Redesigning a minibinder for a DUF4440 protein

The target was a DUF4440 domain-containing protein from Actinomycetes, and the sequence used may be just one domain of it. Its binding site combined helix, strand and loop surfaces, with aromatic and aliphatic side chains lying among charged ones.

The target sequence: MGQHDRGEVRDEDAVRALAGALAEAWNRGDADAYGEVFTEDAEYVDFMGQRARGRREIVETHRWLFATVLKGSRMSGVGPSGAEVRFLTPDVAVLVSTEGGVALPGQELTSDRLSTVTLVAVRRAGGWRFAHFQNTRQQAPAGQGVGRRD

The starting binder, 78 residues long: MEVRKIEFKSWSELLDFIRRAMKADTKVVESERGNLVAVIPLDGLYYVLNADGRIVAVLEREEEALEVAIKRYGRVER

The predicted pose of the binder on its target:
């Protein structure tokens, strides 16, 4: 196998490992580790369309959320094998999971929290990191039932 | 007292709220449904924040905010 072939396999493994690290950091509530998977200038768009700019904002908000309303929550469907990986260039990959989302503590991921998660990974001098996180909460067409309000 | 919902218009607005909340004596309670809900004392009021990051109630008394957090807003609105 040529060096290009080995490099491509190692790069896909590295990008998938990065997705694993992102989910593991969330699942243990470690905001600093969560921020480390992002570039310093990464952008982060939550399910409501709100955009954070830079690793510092990502860490600051998630540290508080992990200590409060998202304590014990789990990021599911986004891990080393949870997303399709597509390389746009040797140094840019897009990951998409259509089965992702944040499950509340002690619960399975409910359909009303199901998300399509898009991540853009870039390779820079320090290795692979995510430059963009996009969370699109999936919605049923109008008139389709979602679990009744409790 | 007065129960109302507040939605943030931007990430900057949410981040400003979070920064103030980090300095407040925020209490986290488990609702009757098992969801965590935060009660945040700011500017003489008590803000109730759910797991979707929404302010679902603003009350003048802490006891009322805690009761609402436990009994009413343990359900994630769909």
């Amino acid at each position: 196998m040529g060096q290009h072939d080995r490099g491509e396999v190692r790069d896909e493994d590295a990008v998938r490992a990065l997705a694993g690290a992102l989910a593991e950091a969330w699942n243990r509530g470690d905001a600093d580790a969560y921020g480390e998977v992002f570039t310093e200038d990464a952008e982060y768009v939550d399910f409501m369309g709100q955009r954070a700019r830079g690793r510092r904002e990502i860490v600051e908000t998630h540290r508080w959320l992990f200590a409060t309303v998202l304590k014990g929550s789990r990021m599911s469907g986004v891990g080393p094998s949870g997303a399709e990986v597509r390389f746009l260039t040797p140094d840019v990959a897009v990951l998409v999971s259509t089965e992702g989302g944040v499950a509340l503590p002690g619960q399975e991921l409910t359909s009303d929290r199901l998300s399509t998660v898009t991540l853009v990974a870039v390779r820079r001098a320090g290795g692979w990191r995510f430059a963009h996180f996009q969370n699109t909460r999936q919605q049923a067409p109008a008139g389709q039932g979602v679990g009744r309000r409790d | 007292m007065e129960v109302r919902k507040i939605e943030f218009k931007s990430w900057s607005e949410l981040l400003d709220f979070i920064r103030r909340a980090m300095k407040a004596d925020t209490k986290v309670v488990e609702s009757e449904r098992g969801n965590l809900v935060a009660v945040i004392p700011l500017d003489g009021l008590y803000y109730v924040l759910n797991a979707d990051g929404r302010i679902v109630a603003v009350l003048e008394r802490e006891e009322e905010a805690l009761e609402v957090a436990i009994k009413r807003y343990g359900r994630v609105e769909r």

On the target, a helical stretch presented E57, E60, T61, H62, W64 and L65, followed by a loop carrying T68, V69 and K71. Y44, D46, F47, M48, Q50, L104, Q107, R113 and R137 were also part of the site. At the start, binder residues I18, A21, M22, I40 and L49 gathered around the target's W64, while binder W11 lay against target Q50 and binder D52 paired with target R113.

All structures and binding effects here are model predictions rather than measurements, and experiments might show something different. A script chose the replacements, always in the binder, and each trial was compared with the best design so far, called the baseline.

The first trial was R19K, and the variant was predicted to keep about the same affinity. In the binder's first helix, R19 had no steady contact with the target, and lysine only grazed the target's E60. The exchange preserved a positive charge on a flexible side chain, which probably explains the small effect. The baseline kept R19.

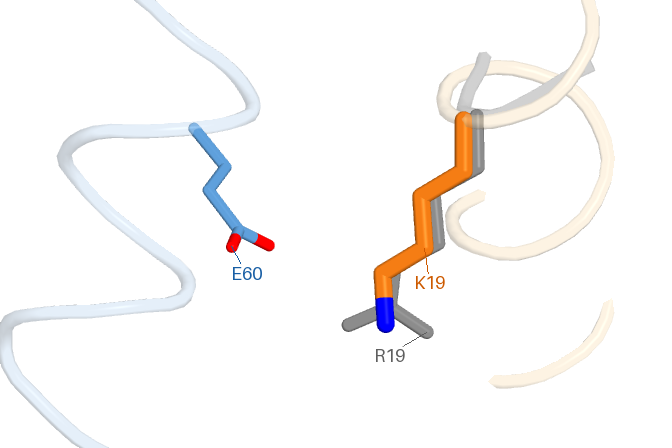
R19K near target E60, with the old side chain in gray, the new one in orange and the target in blue. Only one of the repeated predictions is pictured each time, with dashes for its possible hydrogen bonds; the discussion ignores those that don't recur across predictions.

Trial 2, L36I, was probably a neutral change for predicted binding. L36, on the binder's second strand, had rested against the target's V69 and K71. Isoleucine is similarly sized and just as greasy, but the variant could not be placed confidently, so whether it kept those contacts is uncertain. It was not adopted.

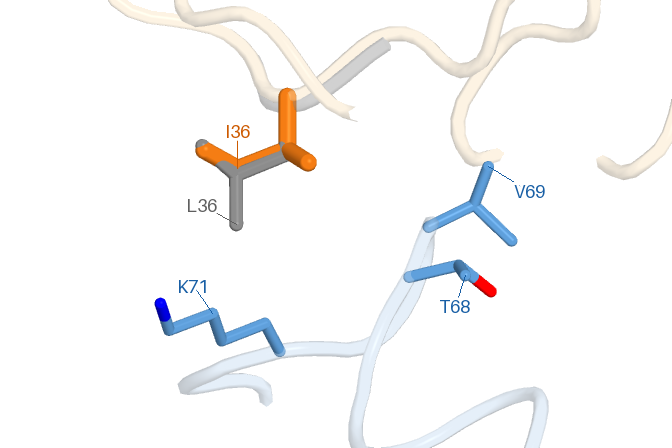
L36I beside target T68, V69 and K71.

For trial 3, M22K/S31N/L49M, the prediction was better binding. In the binder's first helix, position 22 gave up its contact with target W64. Position 31, on the first strand, had no steady contact before or after. On the third strand, M49 kept leucine's contact with W64 but not with target V69.

The pose also shifted. Binder A21 left W64, binder W11 gained packing on target Y44 and a hydrogen bond to D46, and the backbone of binder F8 bonded to target Q50. The new seating may explain the gain, but no single replacement can be credited. All three entered the baseline.

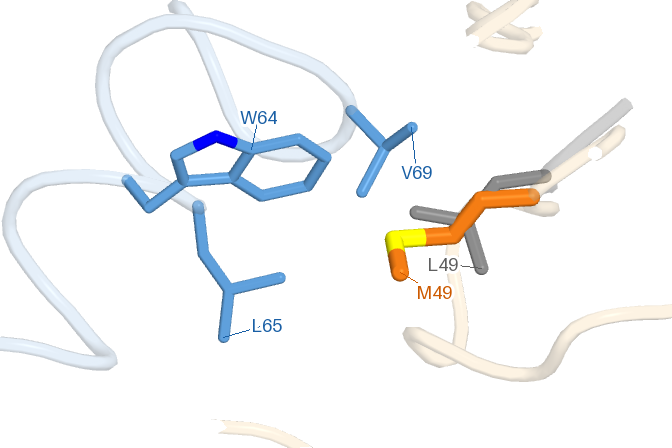
L49M with target W64, L65 and V69.

In trial 4, L36E/V37I/I40L seemed to hurt predicted binding badly. All three positions lay on the binder's second strand, where L36 had met target V69 and K71, V37 had brushed V69, and I40 had leaned on W64. No reliable pose emerged. Putting a charge beside V69 is a plausible cause, but the other two replacements could also have contributed. The set was discarded.

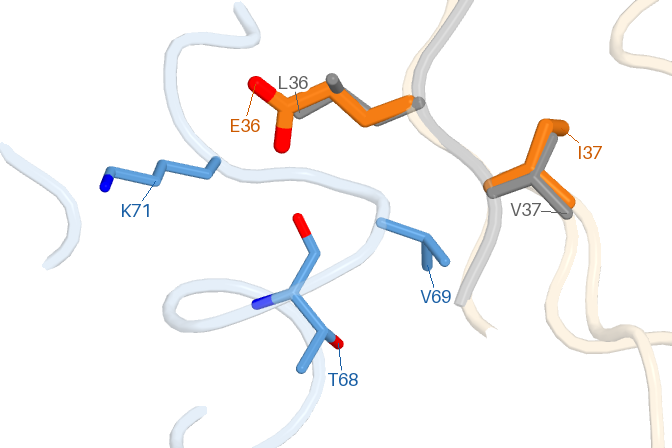
L36E and V37I near target T68, V69 and K71.

Trial 5 looked at K9I/D52S/R75K, and the predicted call was a large reduction in binding. Of these binder loop residues, K9 had only skimmed target Q50 and R75 had no steady partner. D52, however, had packed on target F47 and formed salt bridges with R113 and R137. That made its lost charge a natural suspect, though the trial neither separated the replacements nor gave a trustworthy pose. None was kept.

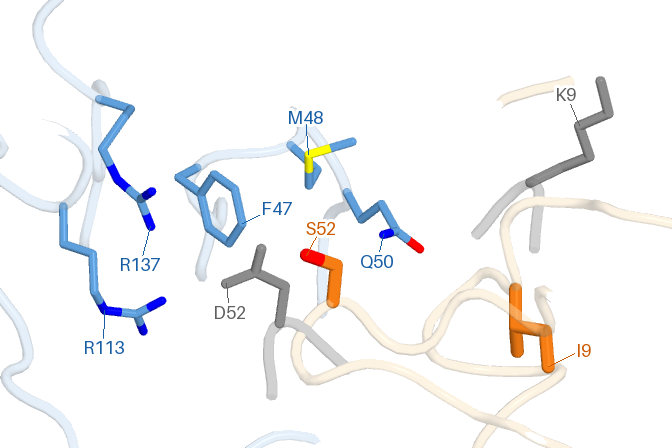
D52S and K9I with target F47, M48, Q50, R113 and R137.

The W11D variant of trial 6 was expected to lose a great deal of affinity. From the binder's first helix, W11 had packed against target Y44, D46, Q50, R51, A52, T61 and H62, with hydrogen bonds to D46 and the Q50 backbone. The variant's placement was uncertain, but aspartate is too small to fill that space and would bring a negative charge near D46. W11 stayed.

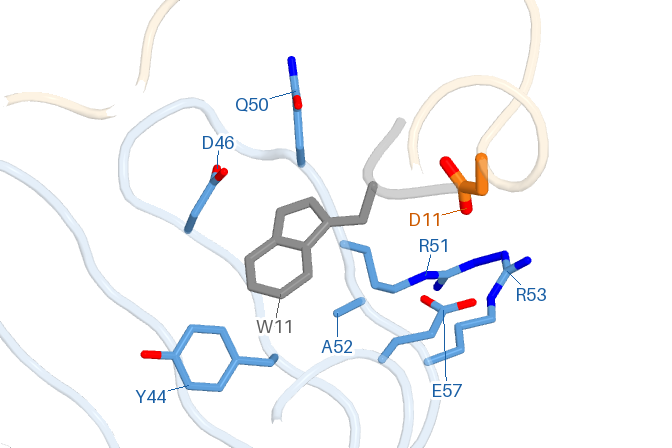
W11D laid onto the earlier design's pose, with target Y44, D46, Q50, R51, A52, R53 and E57.

Trial 7, I18K, probably made a worse binder, according to the prediction. I18 had pressed against the target's W64 from the first helix. The lysine variant had no dependable pose, so the reason is an inference: a flexible, charged side chain likely covers that ring less well than a compact hydrophobic one. The baseline was unchanged.

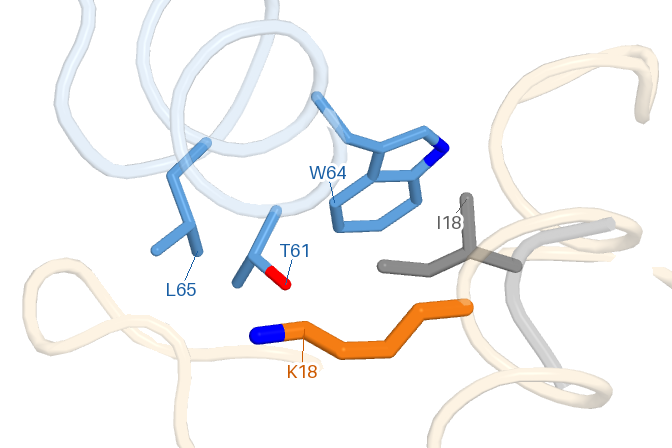
I18K laid onto the earlier design's pose, with target T61, W64 and L65.

The short forecast for trial 8, R54K, was little change in binding. Both residues packed on the target's M48 from a binder loop, presumably through the hydrocarbon stretch they share. Binder K23 also picked up a contact with target W64, without a clear benefit. R54 was retained.

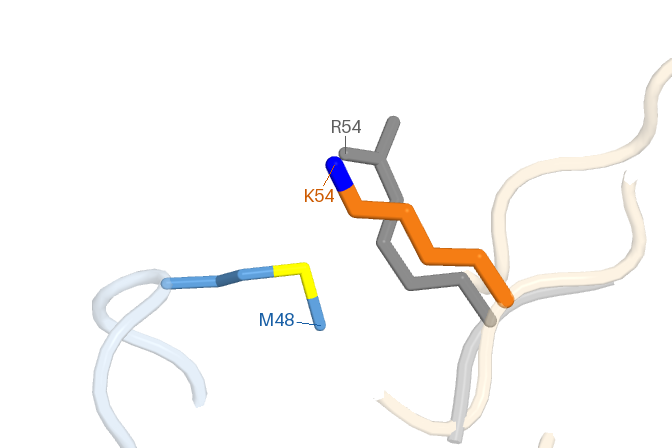
R54K against target M48.

Trial 9 made the replacement I18V, which appeared to weaken modelled binding. Valine still touched target W64, but the pose moved, and binder W11 lost its packing on target Y44 and H62 and its hydrogen bond to D46. Together with I18K, this suggested that position 18 needed both hydrophobic character and enough bulk to seat the helix. Isoleucine remained.

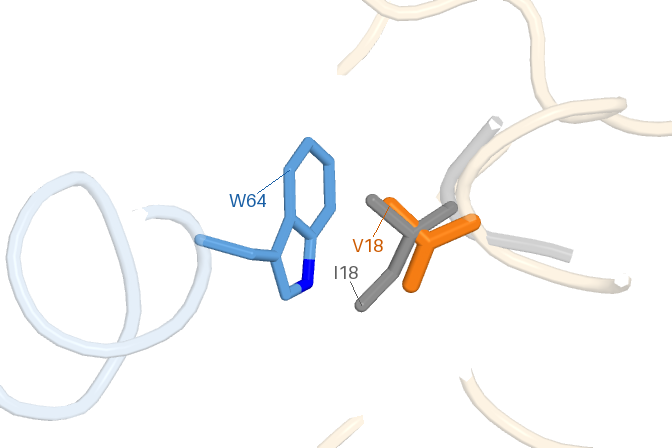
I18V against target W64.

Trial 10 examined L15K, with reduced binding as the prediction. L15, in the binder's first helix, had lain across target E57, E60 and T61. Lysine kept only E57, forming a salt bridge with it. Binder A21 and K22 gained contact with target W64, and M49 with V69, but W11 lost its contact with H62 and its bond to D46. A salt bridge that binder R19 made to E60 in the baseline also disappeared. The new charge pair apparently could not replace leucine's fit, and L15K was dropped.

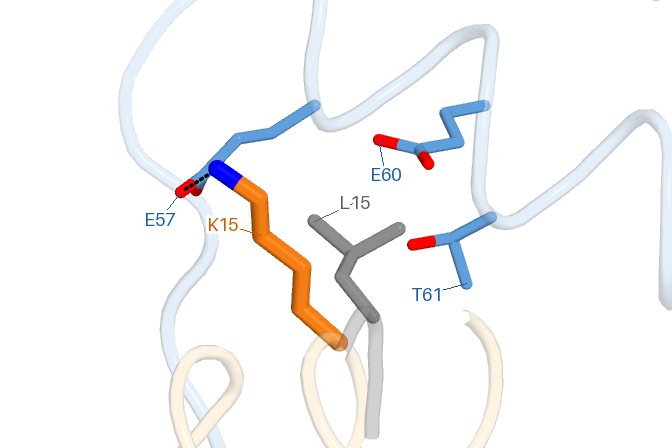
L15K beside target E57, E60 and T61.

Trial 11 took D52S alone, and this variant was predicted to lose affinity. Serine still met target F47 but could not form the salt bridges to R113 and R137. Binder K23 gained target W64, while W11 lost H62, A51 lost L104, and N35 lost its hydrogen bond to Q107. The drop was smaller than in trial 5, suggesting that K9I or R75K, or the combination, had added to the damage there. D52 stayed.

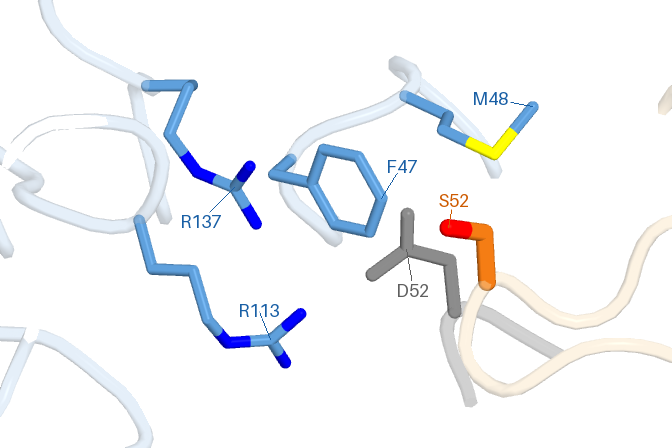
D52S with target F47, M48, R113 and R137.

In trial 12, M49F came out as a probably neutral change in modelled affinity. The phenylalanine on the binder's third strand packed on target L65 and V69, where methionine had packed on W64. Nearby, binder A51 traded target L104 for V69. One set of hydrophobic contacts seems to have substituted for another, and the baseline kept methionine.

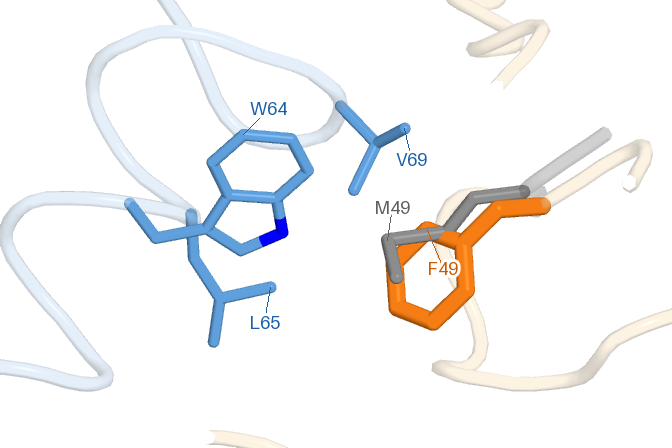
M49F among target W64, L65 and V69.

For trial 13, D52I, the computed verdict was likely worse binding. Isoleucine packed on target M48 as well as F47, but the bridges to R113 and R137 were gone. Binder M49 also left target W64 as K23 reached it. Since a small polar residue and a hydrophobic one had both fallen short, the negative charge was probably what mattered at 52. The replacement was rejected.

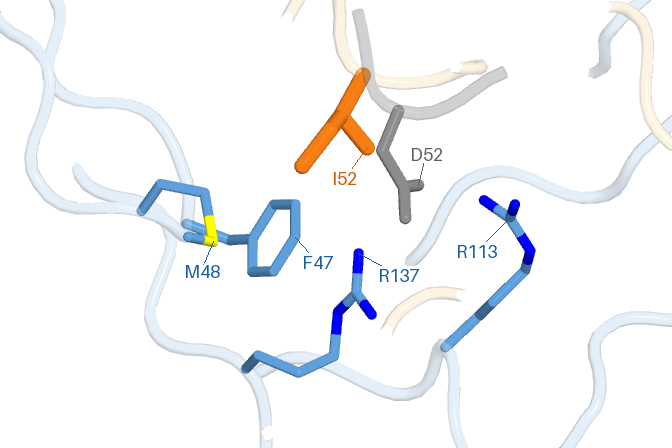
D52I with target F47, M48, R113 and R137.

The S10N replacement in trial 14 seemed to do little to predicted binding. In the loop before the binder's first helix, serine had grazed target Q50, and asparagine grazed both Q50 and R51. Binder W11 lost its hydrogen bond to the Q50 backbone at no evident cost. S10 was left in place.

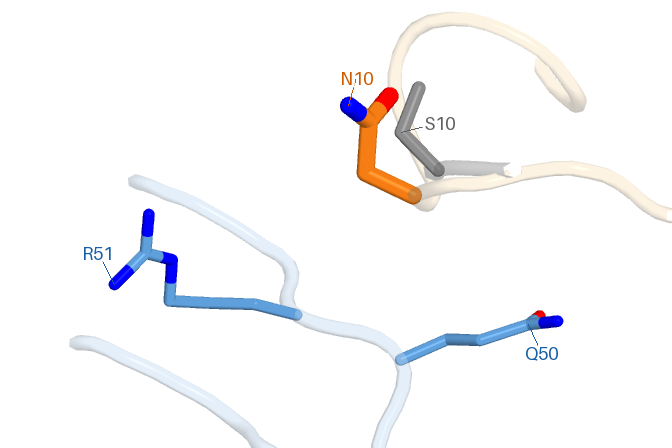
S10N near target Q50 and R51.

Trial 15 turned to L15H, which was predicted to reduce binding. Histidine kept contact with target E57 and E60 but not T61. Binder A21 gained target W64, while the bond from W11 to D46 and the bridge from R19 to E60 were lost. Both polar replacements at 15 had now given up T61 and that bridge, so leucine's nonpolar shape probably helped position the helix. It was retained.

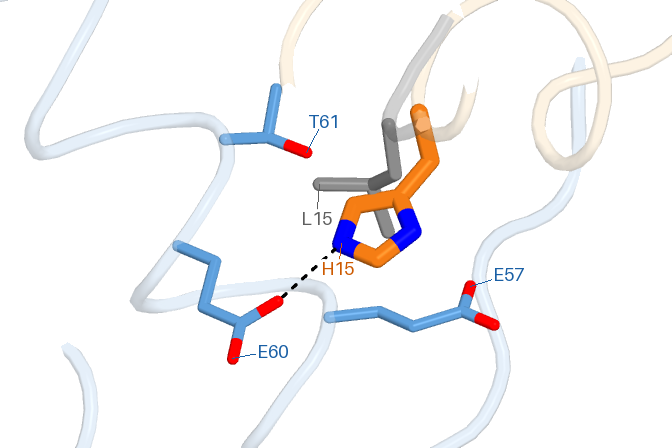
L15H beside target E57, E60 and T61.

Trial 16 introduced T26V, and the variant was expected to gain a great deal of affinity. In a binder loop, threonine had made no steady contact, and valine only just reached target W64. Elsewhere, binder A21 regained W64, I18 added target T61, and W11 exchanged its hydrogen bonds to D46 and the Q50 backbone for one to T61.

So light a touch hardly explains so large a gain. Swapping a hydroxyl for a methyl may have helped the binder settle against the target's helix. The result also showed that W11's bond to D46 was replaceable. T26V joined the baseline.

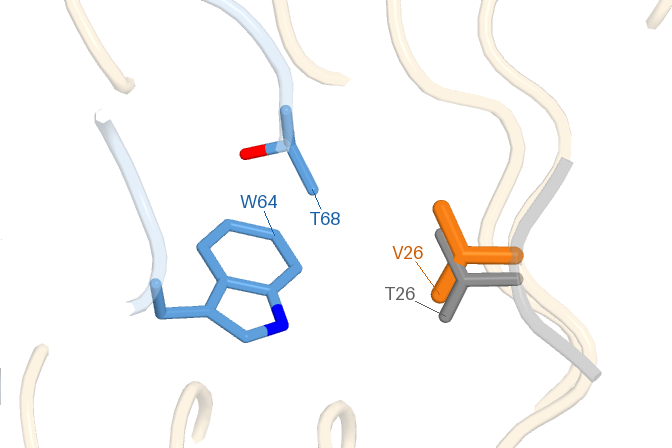
T26V near target W64 and T68.

Trial 17, E77D, was rated as probably neutral for predicted affinity. This loop position near the binder's C-terminus had no steady target contact with either residue. Shortening the side chain while keeping its charge left little for the interface to respond to, and E77 stayed.

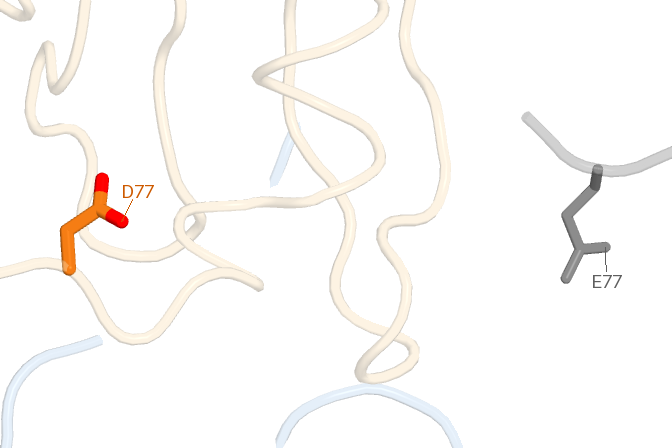
E77D, with the old binder laid onto the new pose and no target residue close enough to draw.

In brief, the prediction for trial 18, G53A, was likely better binding. Glycine, in the binder loop right after D52, had no steady contact, whereas alanine's methyl lightly touched the target's L65. Alanine also restricts the backbone more and may have steadied that loop, though the contacts alone do not establish this. G53A was carried into the baseline.

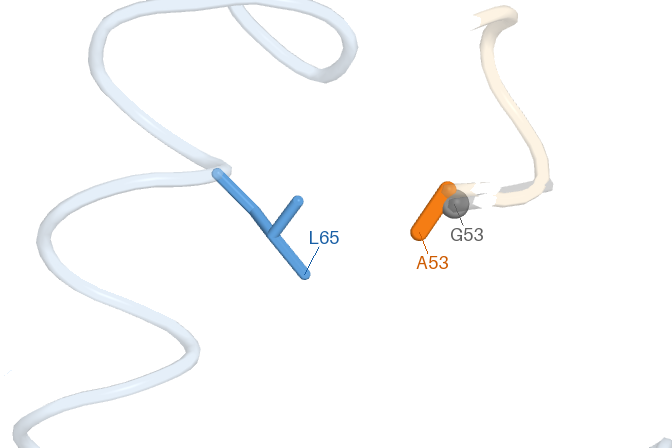
G53A near target L65.

In trial 19, R78Q appeared to leave modelled binding about where it was. Neither arginine nor glutamine at the binder's C-terminus held a contact with the target, so removing this positive charge presumably mattered little. The baseline kept R78.

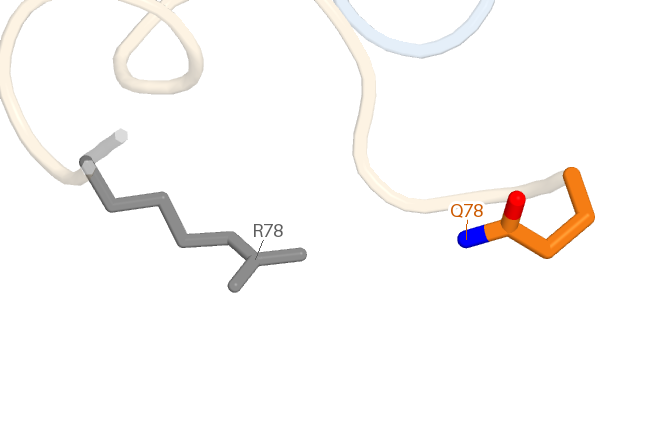
R78Q, with the old binder laid onto the new pose and no target residue close enough to draw.

The best design overall carried M22K/T26V/S31N/L49M/G53A. It was predicted to bind far better than the start, with a confidently modelled interface in which binder K22 now packed on target W64 and formed a salt bridge with E60.

The final sequence: MEVRKIEFKSWSELLDFIRRAKKADVKVVENERGNLVAVIPLDGLYYVMNADARIVAVLEREEEALEVAIKRYGRVER

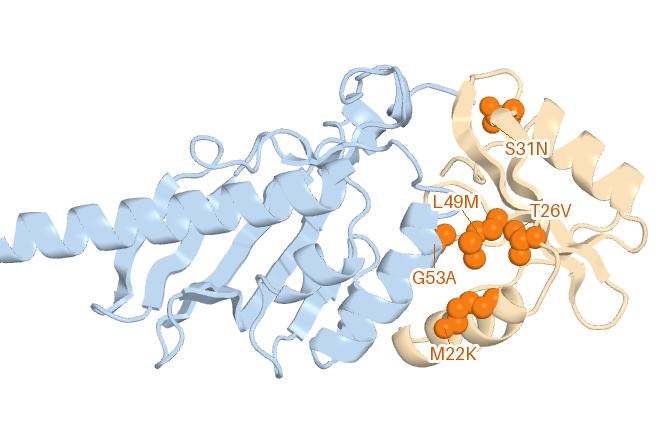
The whole final complex, with the target in pale blue, the binder in pale orange and side chains that differ from the start as orange spheres.

For this target, the predictions favored a large aromatic residue at binder position 11, filling the space lined by target Y44, D46, Q50, T61 and H62. They favored leucine at 15, lying across E57, E60 and T61, and isoleucine at 18 against W64, supported by the nonpolar side chains at 21, 40 and 49. Position 49 accepted either methionine or phenylalanine. Position 52 did best with a negative charge facing target R113 and R137, and at the margins valine was preferred over threonine at 26 and alanine over glycine at 53.

The predictions argued against putting a charge at binder position 11 or 18, shrinking 18, making 15 polar or neutralizing 52. Replacing several second-strand residues at once also fared badly, while the modest swaps tried at 10, 19, 54, 77 and 78 made little difference. What they favored most was close hydrophobic packing along the target's helix, with tryptophan and aspartate as anchors.